Engineer: The target is citrate lyase acyl carrier protein from Bacillota: MKLIRNGTCGSLQSNDCLVKVSKNSSNENKIIIESIVKEEFGEEIQEVIVNKLNELDIESCIVEIEDKGALNFTISARVETAIRRAI

The starting antibody Fv, numbered sequentially along each chain, is: VH: QVQLQQSGAELVKPGASVKLSCTPSGFTITDASMQWVKQRPEQGLEWIGRISLYFDELKYDPKFQGKATITADTSSNTAYLQLSSLTSEDTAVYYCASTNLGEANGRAMAYWGQGTTVTVSS VL: DIEMTQSPSSLGVSVGEKVTMSCKSSQNLVSSRSGKNYLAWYQQKPGQSPKLLIYWASTRASGVPDRFTGTGSGTDFTLTISSVKAEDLAVYYCQQTLSYPFTFGAGTKLELK

Analyst: All structures and effects here come from computation, and none from experiment.

Engineer: If we swap in heavy E103R + light S31G, does the binder hold the target any differently?

Analyst: Yes, it is predicted to lose hold. Heavy E103 hydrogen-bonds through its backbone to target Q46, whereas arginine only grazes that area. Light G31 lacks the hydroxyl that bonded to target E44, and light S34 and Y38 lose their bonds to E44 too. A few contacts form elsewhere, and neither mutation can be blamed alone.

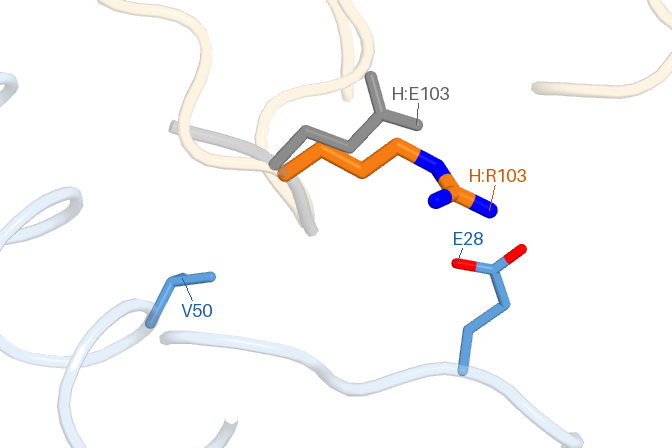
Heavy E103R near target E28 and V50, with the old side chain gray, the new one orange and target residues blue. In every panel, a dashed line is a polar contact in that particular model; the text counts only contacts that most of the models share.

Engineer: Is heavy F55Y + light S31D likely to gain or lose affinity?

Analyst: It is predicted to lose affinity, with no reliable placement on the target. In the reference, heavy F55 in CDR-H2 lies against target K38, G42 and E43, and light S31 bonds to E44. Aspartate would put a negative charge beside that glutamate, a plausible cause, though the added tyrosine hydroxyl may also matter.

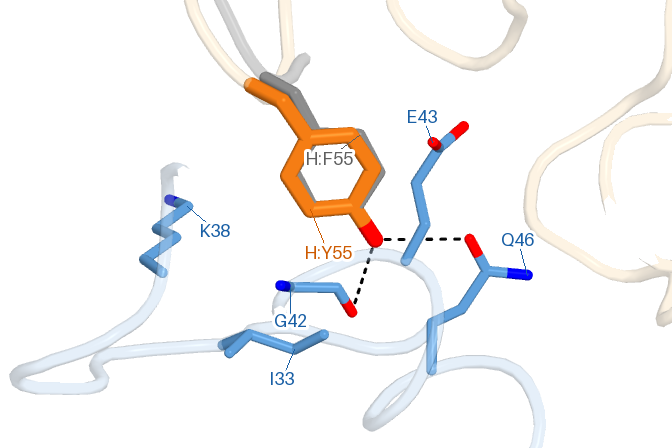
Heavy F55Y with target K38, G42 and E43.

Engineer: How does predicted affinity change with light S34R?

Analyst: It falls sharply, and the binding mode becomes uncertain. Light S34 in CDR-L1 hydrogen-bonds to target E44. Arginine looks like a natural partner for glutamate, but it may be too long for a spot that serine already reaches.

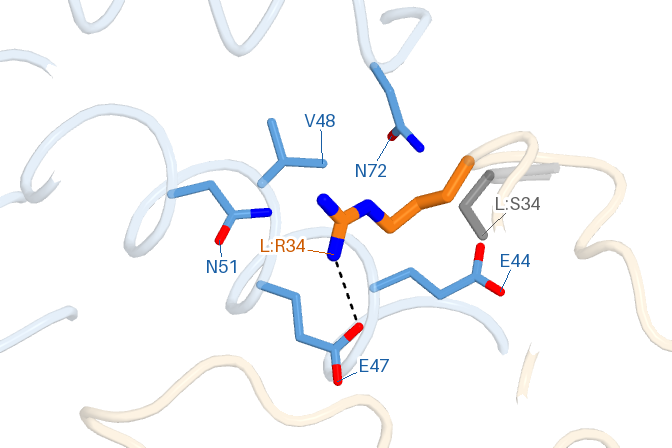
Light S34R with target E44, E47 and N51.

Engineer: Say we engineer in heavy N100Y + G106R. Gain, loss, or no real change?

Analyst: A predicted loss, without a dependable model of the complex. Both sit in CDR-H3, where N100 makes no stable target contact and G106 bonds through its backbone to target E47. Glycine permits backbone shapes that other residues resist, so replacing it could distort the loop, as could a bulky ring at 100.

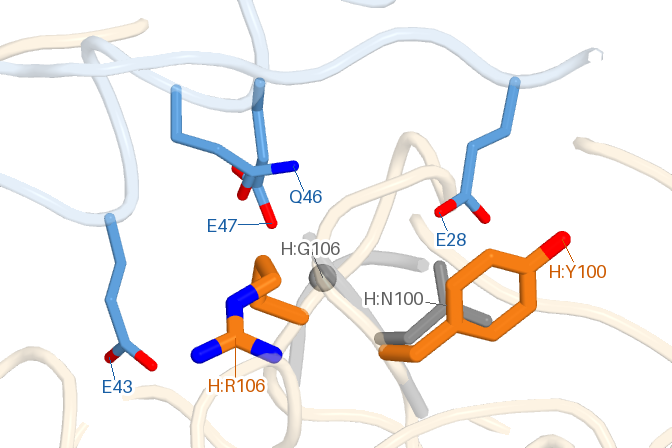
Heavy N100Y + G106R overlaid on the reference pose, with target E43, Q46 and E47.

Engineer: Would heavy N100F + G102R change the binder's hold?

Analyst: Yes, the predicted hold weakens, and again the docking is unclear. Heavy G102 only brushes target V50, so little direct contact is at stake. This design and the previous one both put a ring at heavy 100, which casts suspicion there without proving it.

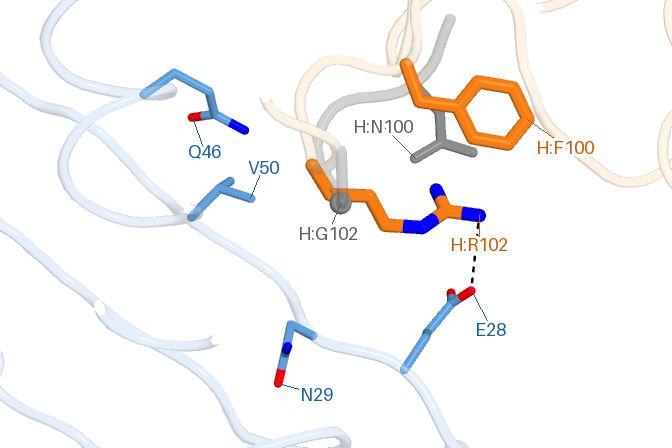
Heavy N100F + G102R with target E28, Q46 and V50.

Engineer: Should light R33T gain or lose affinity?

Analyst: It is expected to lose a great deal, leaving no trustworthy pose. Light R33 stretches along target F41, E44, I45 and N72, hydrogen-bonding to N72 and the backbone of A70. Threonine is probably too short to supply either that broad contact or the distant bonds.

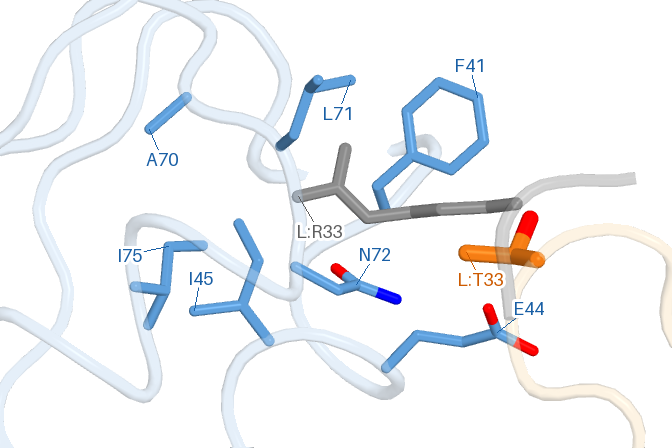
Light R33T with target F41, E44, I45, A70 and N72.

Engineer: Describe the change in predicted affinity from heavy G102F + light R33L.

Analyst: It drops steeply, and the complex cannot be modelled with confidence. Leucine keeps some of the greasy character of light R33's stem but has no hydrogen-bonding tip. Since replacing that arginine was already costly alone, this says little about phenylalanine at heavy 102, near target V50.

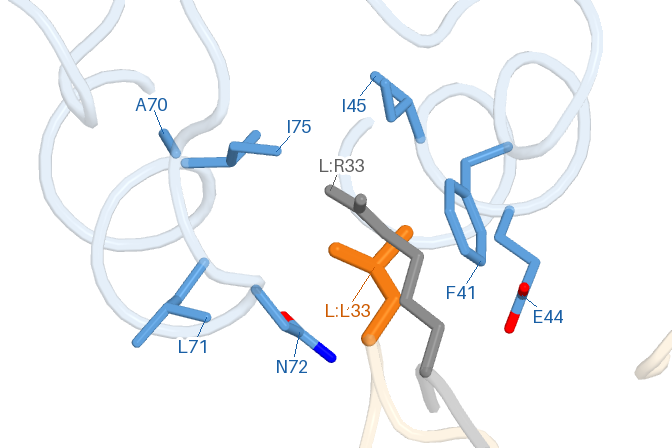
Light R33L with target F41, I45, A70 and N72.

Engineer: Suppose we make heavy G102L alone. Gain, loss, or no real change?

Analyst: A predicted gain, so this becomes the reference. Where glycine skimmed target V50, leucine also lightly touches E28, N29 and Q46. Heavy Y54 trades its bond to the target I33 backbone for close contact and a bond with Q46, while heavy L101 loosens against Q46 and light Y38 loses its bond to E44. Leucine may fill spare room, but these contacts don't fully explain the gain.

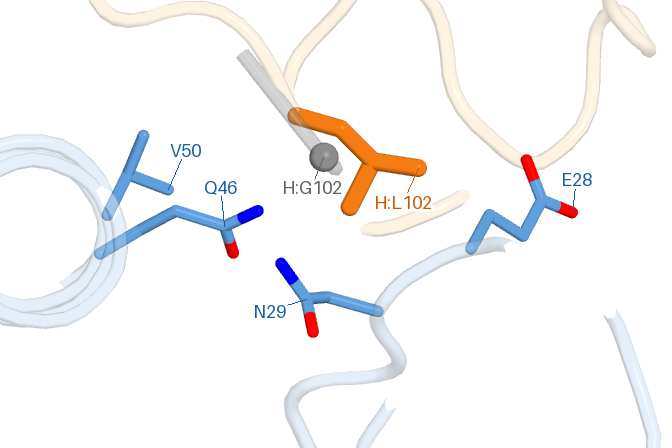
Heavy G102L with target E28, N29, Q46 and V50.

Engineer: With heavy L102N + light Y38S swapped in, does it hold on differently?

Analyst: Yes, less well in the prediction. Heavy N102 gains a hydrogen bond to target Q46, while heavy Y54 loses its contact there. Light Y38 in CDR-L1 rests against target E44 and bonds to E47, and serine keeps neither interaction. The missing ring may outweigh the new bond, though the effects aren't separated.

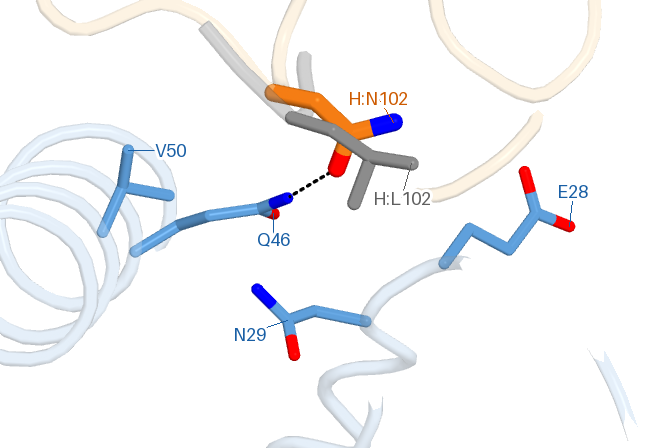
Heavy L102N with target E28, N29, Q46 and V50.

Engineer: Assess whether heavy A104V + light S31N gains or loses affinity.

Analyst: It is predicted to lose affinity. Heavy A104 nestles against target E47 and V50, whereas valine shifts to V50 and N51. Light N31 only skims E44, where serine made a hydrogen bond, and light R33 slips off I45. Slightly larger side chains may disturb a close fit at either site.

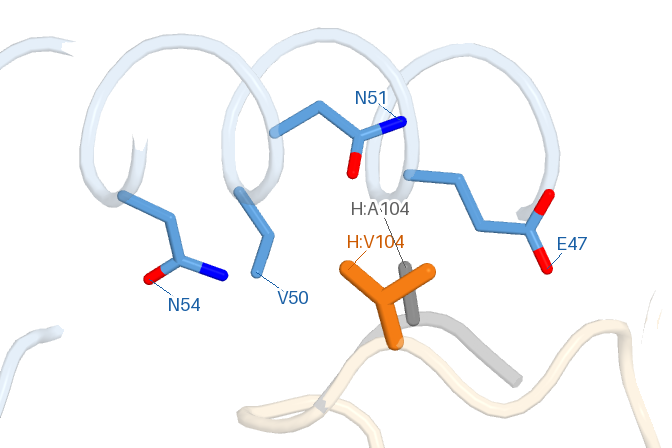
Heavy A104V with target E47, V50 and N51.

Engineer: What does heavy R50K + light R33H do to predicted affinity?

Analyst: It falls. Lysine at heavy 50 in CDR-H2 preserves the salt bridge to target E43. Histidine at light 33 still meets target F41 and E44, but gives up I45 and the bonds to A70 and N72. That makes histidine the likelier cause, in line with the other replacements there.

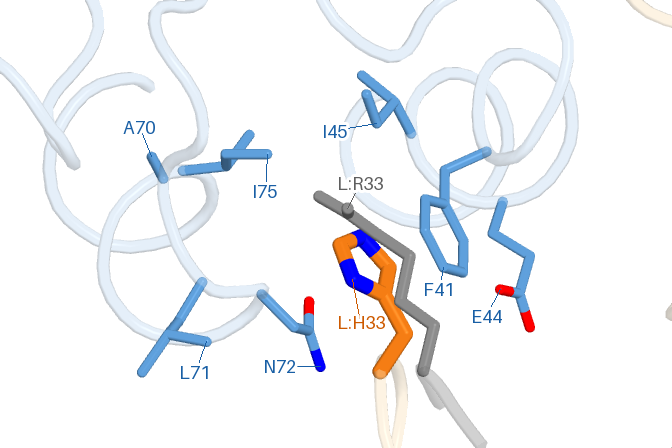
Light R33H with target F41, E44, I45, A70 and N72.

Engineer: Say we build in heavy F55Q + light Y38H. Gain, loss, or neither?

Analyst: A large predicted loss, with no settled binding mode. Glutamine removes the flat ring that covers target G42 and E43. Histidine is shorter than light Y38 and may not reach target E47. Either could be responsible.

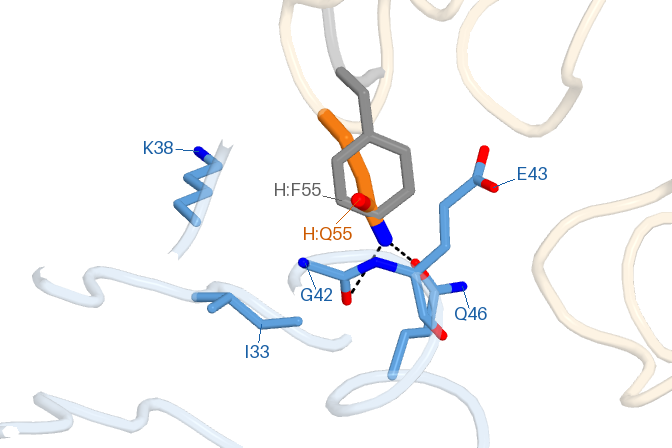
Heavy F55Q with target K38, G42 and E43.

Engineer: If we swap in light S34N, does the hold change?

Analyst: Yes, it is predicted to weaken greatly, and the pose is unreliable. Asparagine can donate hydrogen bonds, yet apparently cannot stand in for serine at target E44. Together with the arginine result, this suggests that small size and exact geometry matter at light 34.

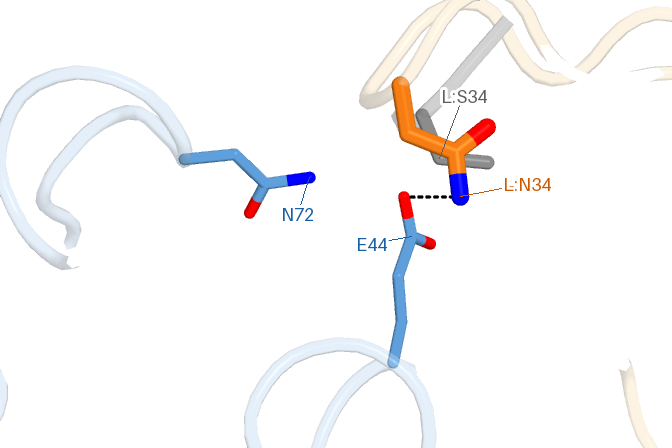
Light S34N with target E44 and N72.

Engineer: Is heavy Y54F likely to gain or lose affinity?

Analyst: Likely neither; predicted affinity holds, and the reference stays. Without its hydroxyl, this CDR-H2 residue loses its bonds to the target I31 backbone and Q46, and leaves Q46 altogether. The ring settles against I31 instead, and light Y38 gains close contact with E47. Nonpolar contact seems to compensate for the lost bonds.

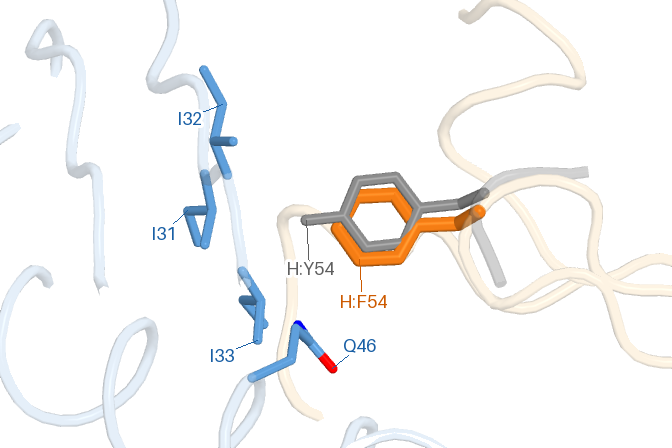
Heavy Y54F with target I31, I33 and Q46.

Engineer: Describe the predicted effect of light Y38L.

Analyst: Affinity is predicted to fall sharply, with no convincing placement. Leucine offers neither a flat face for target E44 nor a hydroxyl for E47. This mutation stands alone, so it supports the idea that losing this tyrosine also hurt the serine and histidine designs.

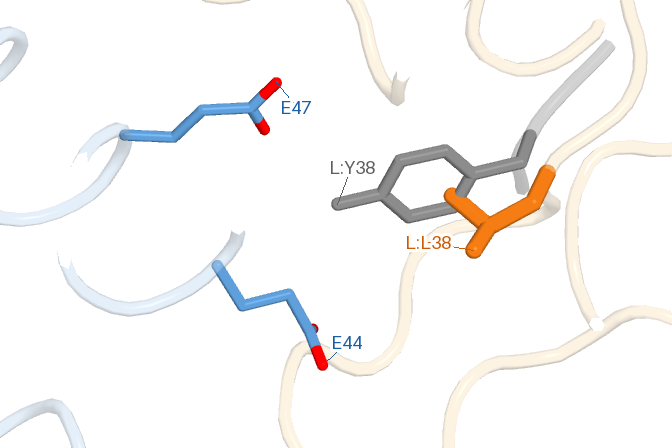
Light Y38L with target E44 and E47.

Engineer: And heavy Y54D + R107S: gain, loss, or no real change?

Analyst: A large predicted loss, and the docking is uncertain. Heavy R107 in CDR-H3 lies along target E43 and forms a salt bridge with it, which serine cannot do. Aspartate at heavy 54 removes the ring near target I31 and Q46. Both push the binder toward negative charge against an acidic surface, so both are suspects.

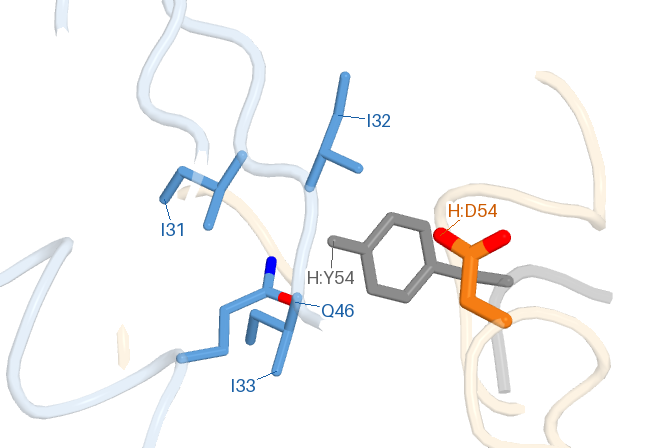
Heavy Y54D with target I31, I33 and Q46.

Engineer: If we swap in heavy S33N + L101Y, does the binder hold on any differently?

Analyst: Yes, it is predicted to hold on far better, and this becomes the reference. Heavy L101 offered only a backbone bond to target Q46. Tyrosine keeps it, lies against E43 and Q46, and hydrogen-bonds to E43. Heavy N33 in CDR-H1 just brushes E43, where serine had no stable contact. Heavy L102 now presses against target E28 and N29, and heavy E103 bonds through its backbone to Q46, while heavy Y54 lets go of Q46. The contacts point toward the tyrosine, but neither mutation is tested alone.

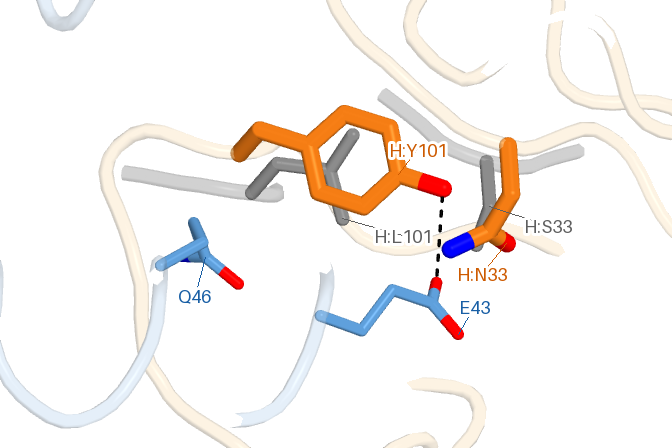
Heavy S33N + L101Y with target E43 and Q46.

Engineer: Which design is best overall?

Analyst: The one carrying heavy S33N + L101Y + G102L, with a confidently modelled interface and far better predicted binding than the start: VH: QVQLQQSGAELVKPGASVKLSCTPSGFTITDANMQWVKQRPEQGLEWIGRISLYFDELKYDPKFQGKATITADTSSNTAYLQLSSLTSEDTAVYYCASTNYLEANGRAMAYWGQGTTVTVSS VL: DIEMTQSPSSLGVSVGEKVTMSCKSSQNLVSSRSGKNYLAWYQQKPGQSPKLLIYWASTRASGVPDRFTGTGSGTDFTLTISSVKAEDLAVYYCQQTLSYPFTFGAGTKLELK

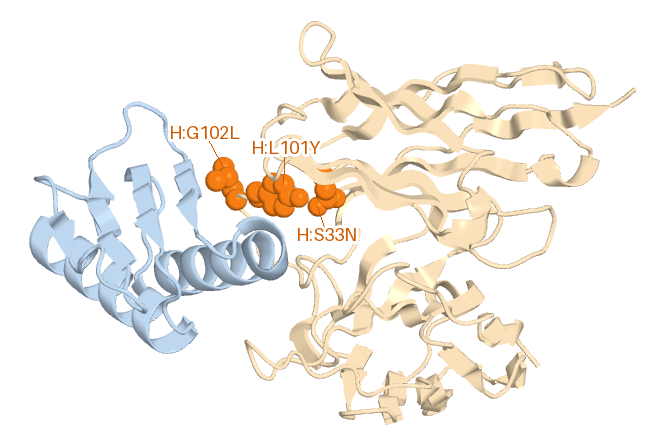
The final complex, with the target pale blue, the binder pale orange and the side chains that differ from the start as orange spheres.

Engineer: So what does this target want from a binder?

Analyst: The predictions favor surrounding its acidic helix, at E43, E44, Q46 and E47, with hydrogen-bond donors, aromatic rings and well-placed positive charges. Target E43 takes salt bridges from heavy R50 and R107, with the rings of heavy F55 and Y101 alongside. Target E44 is met by small hydroxyls at light 31 and 34, while light Y38 spans E44 and E47. Light 33 needs arginine's reach toward target F41, A70 and N72.

In CDR-H3, they favor tyrosine at 101, paired with heavy N33, and leucine at 102. Small residues at heavy 104 and 106 look safest, though the evidence comes from paired mutations. Heavy 54 accepts tyrosine or phenylalanine.

They argue against shortening light R33, replacing light Y38 or enlarging light S34, and more tentatively against new acidic residues or rings at heavy 100. Positive charge alone is not enough, since no design that adds an arginine improves predicted binding.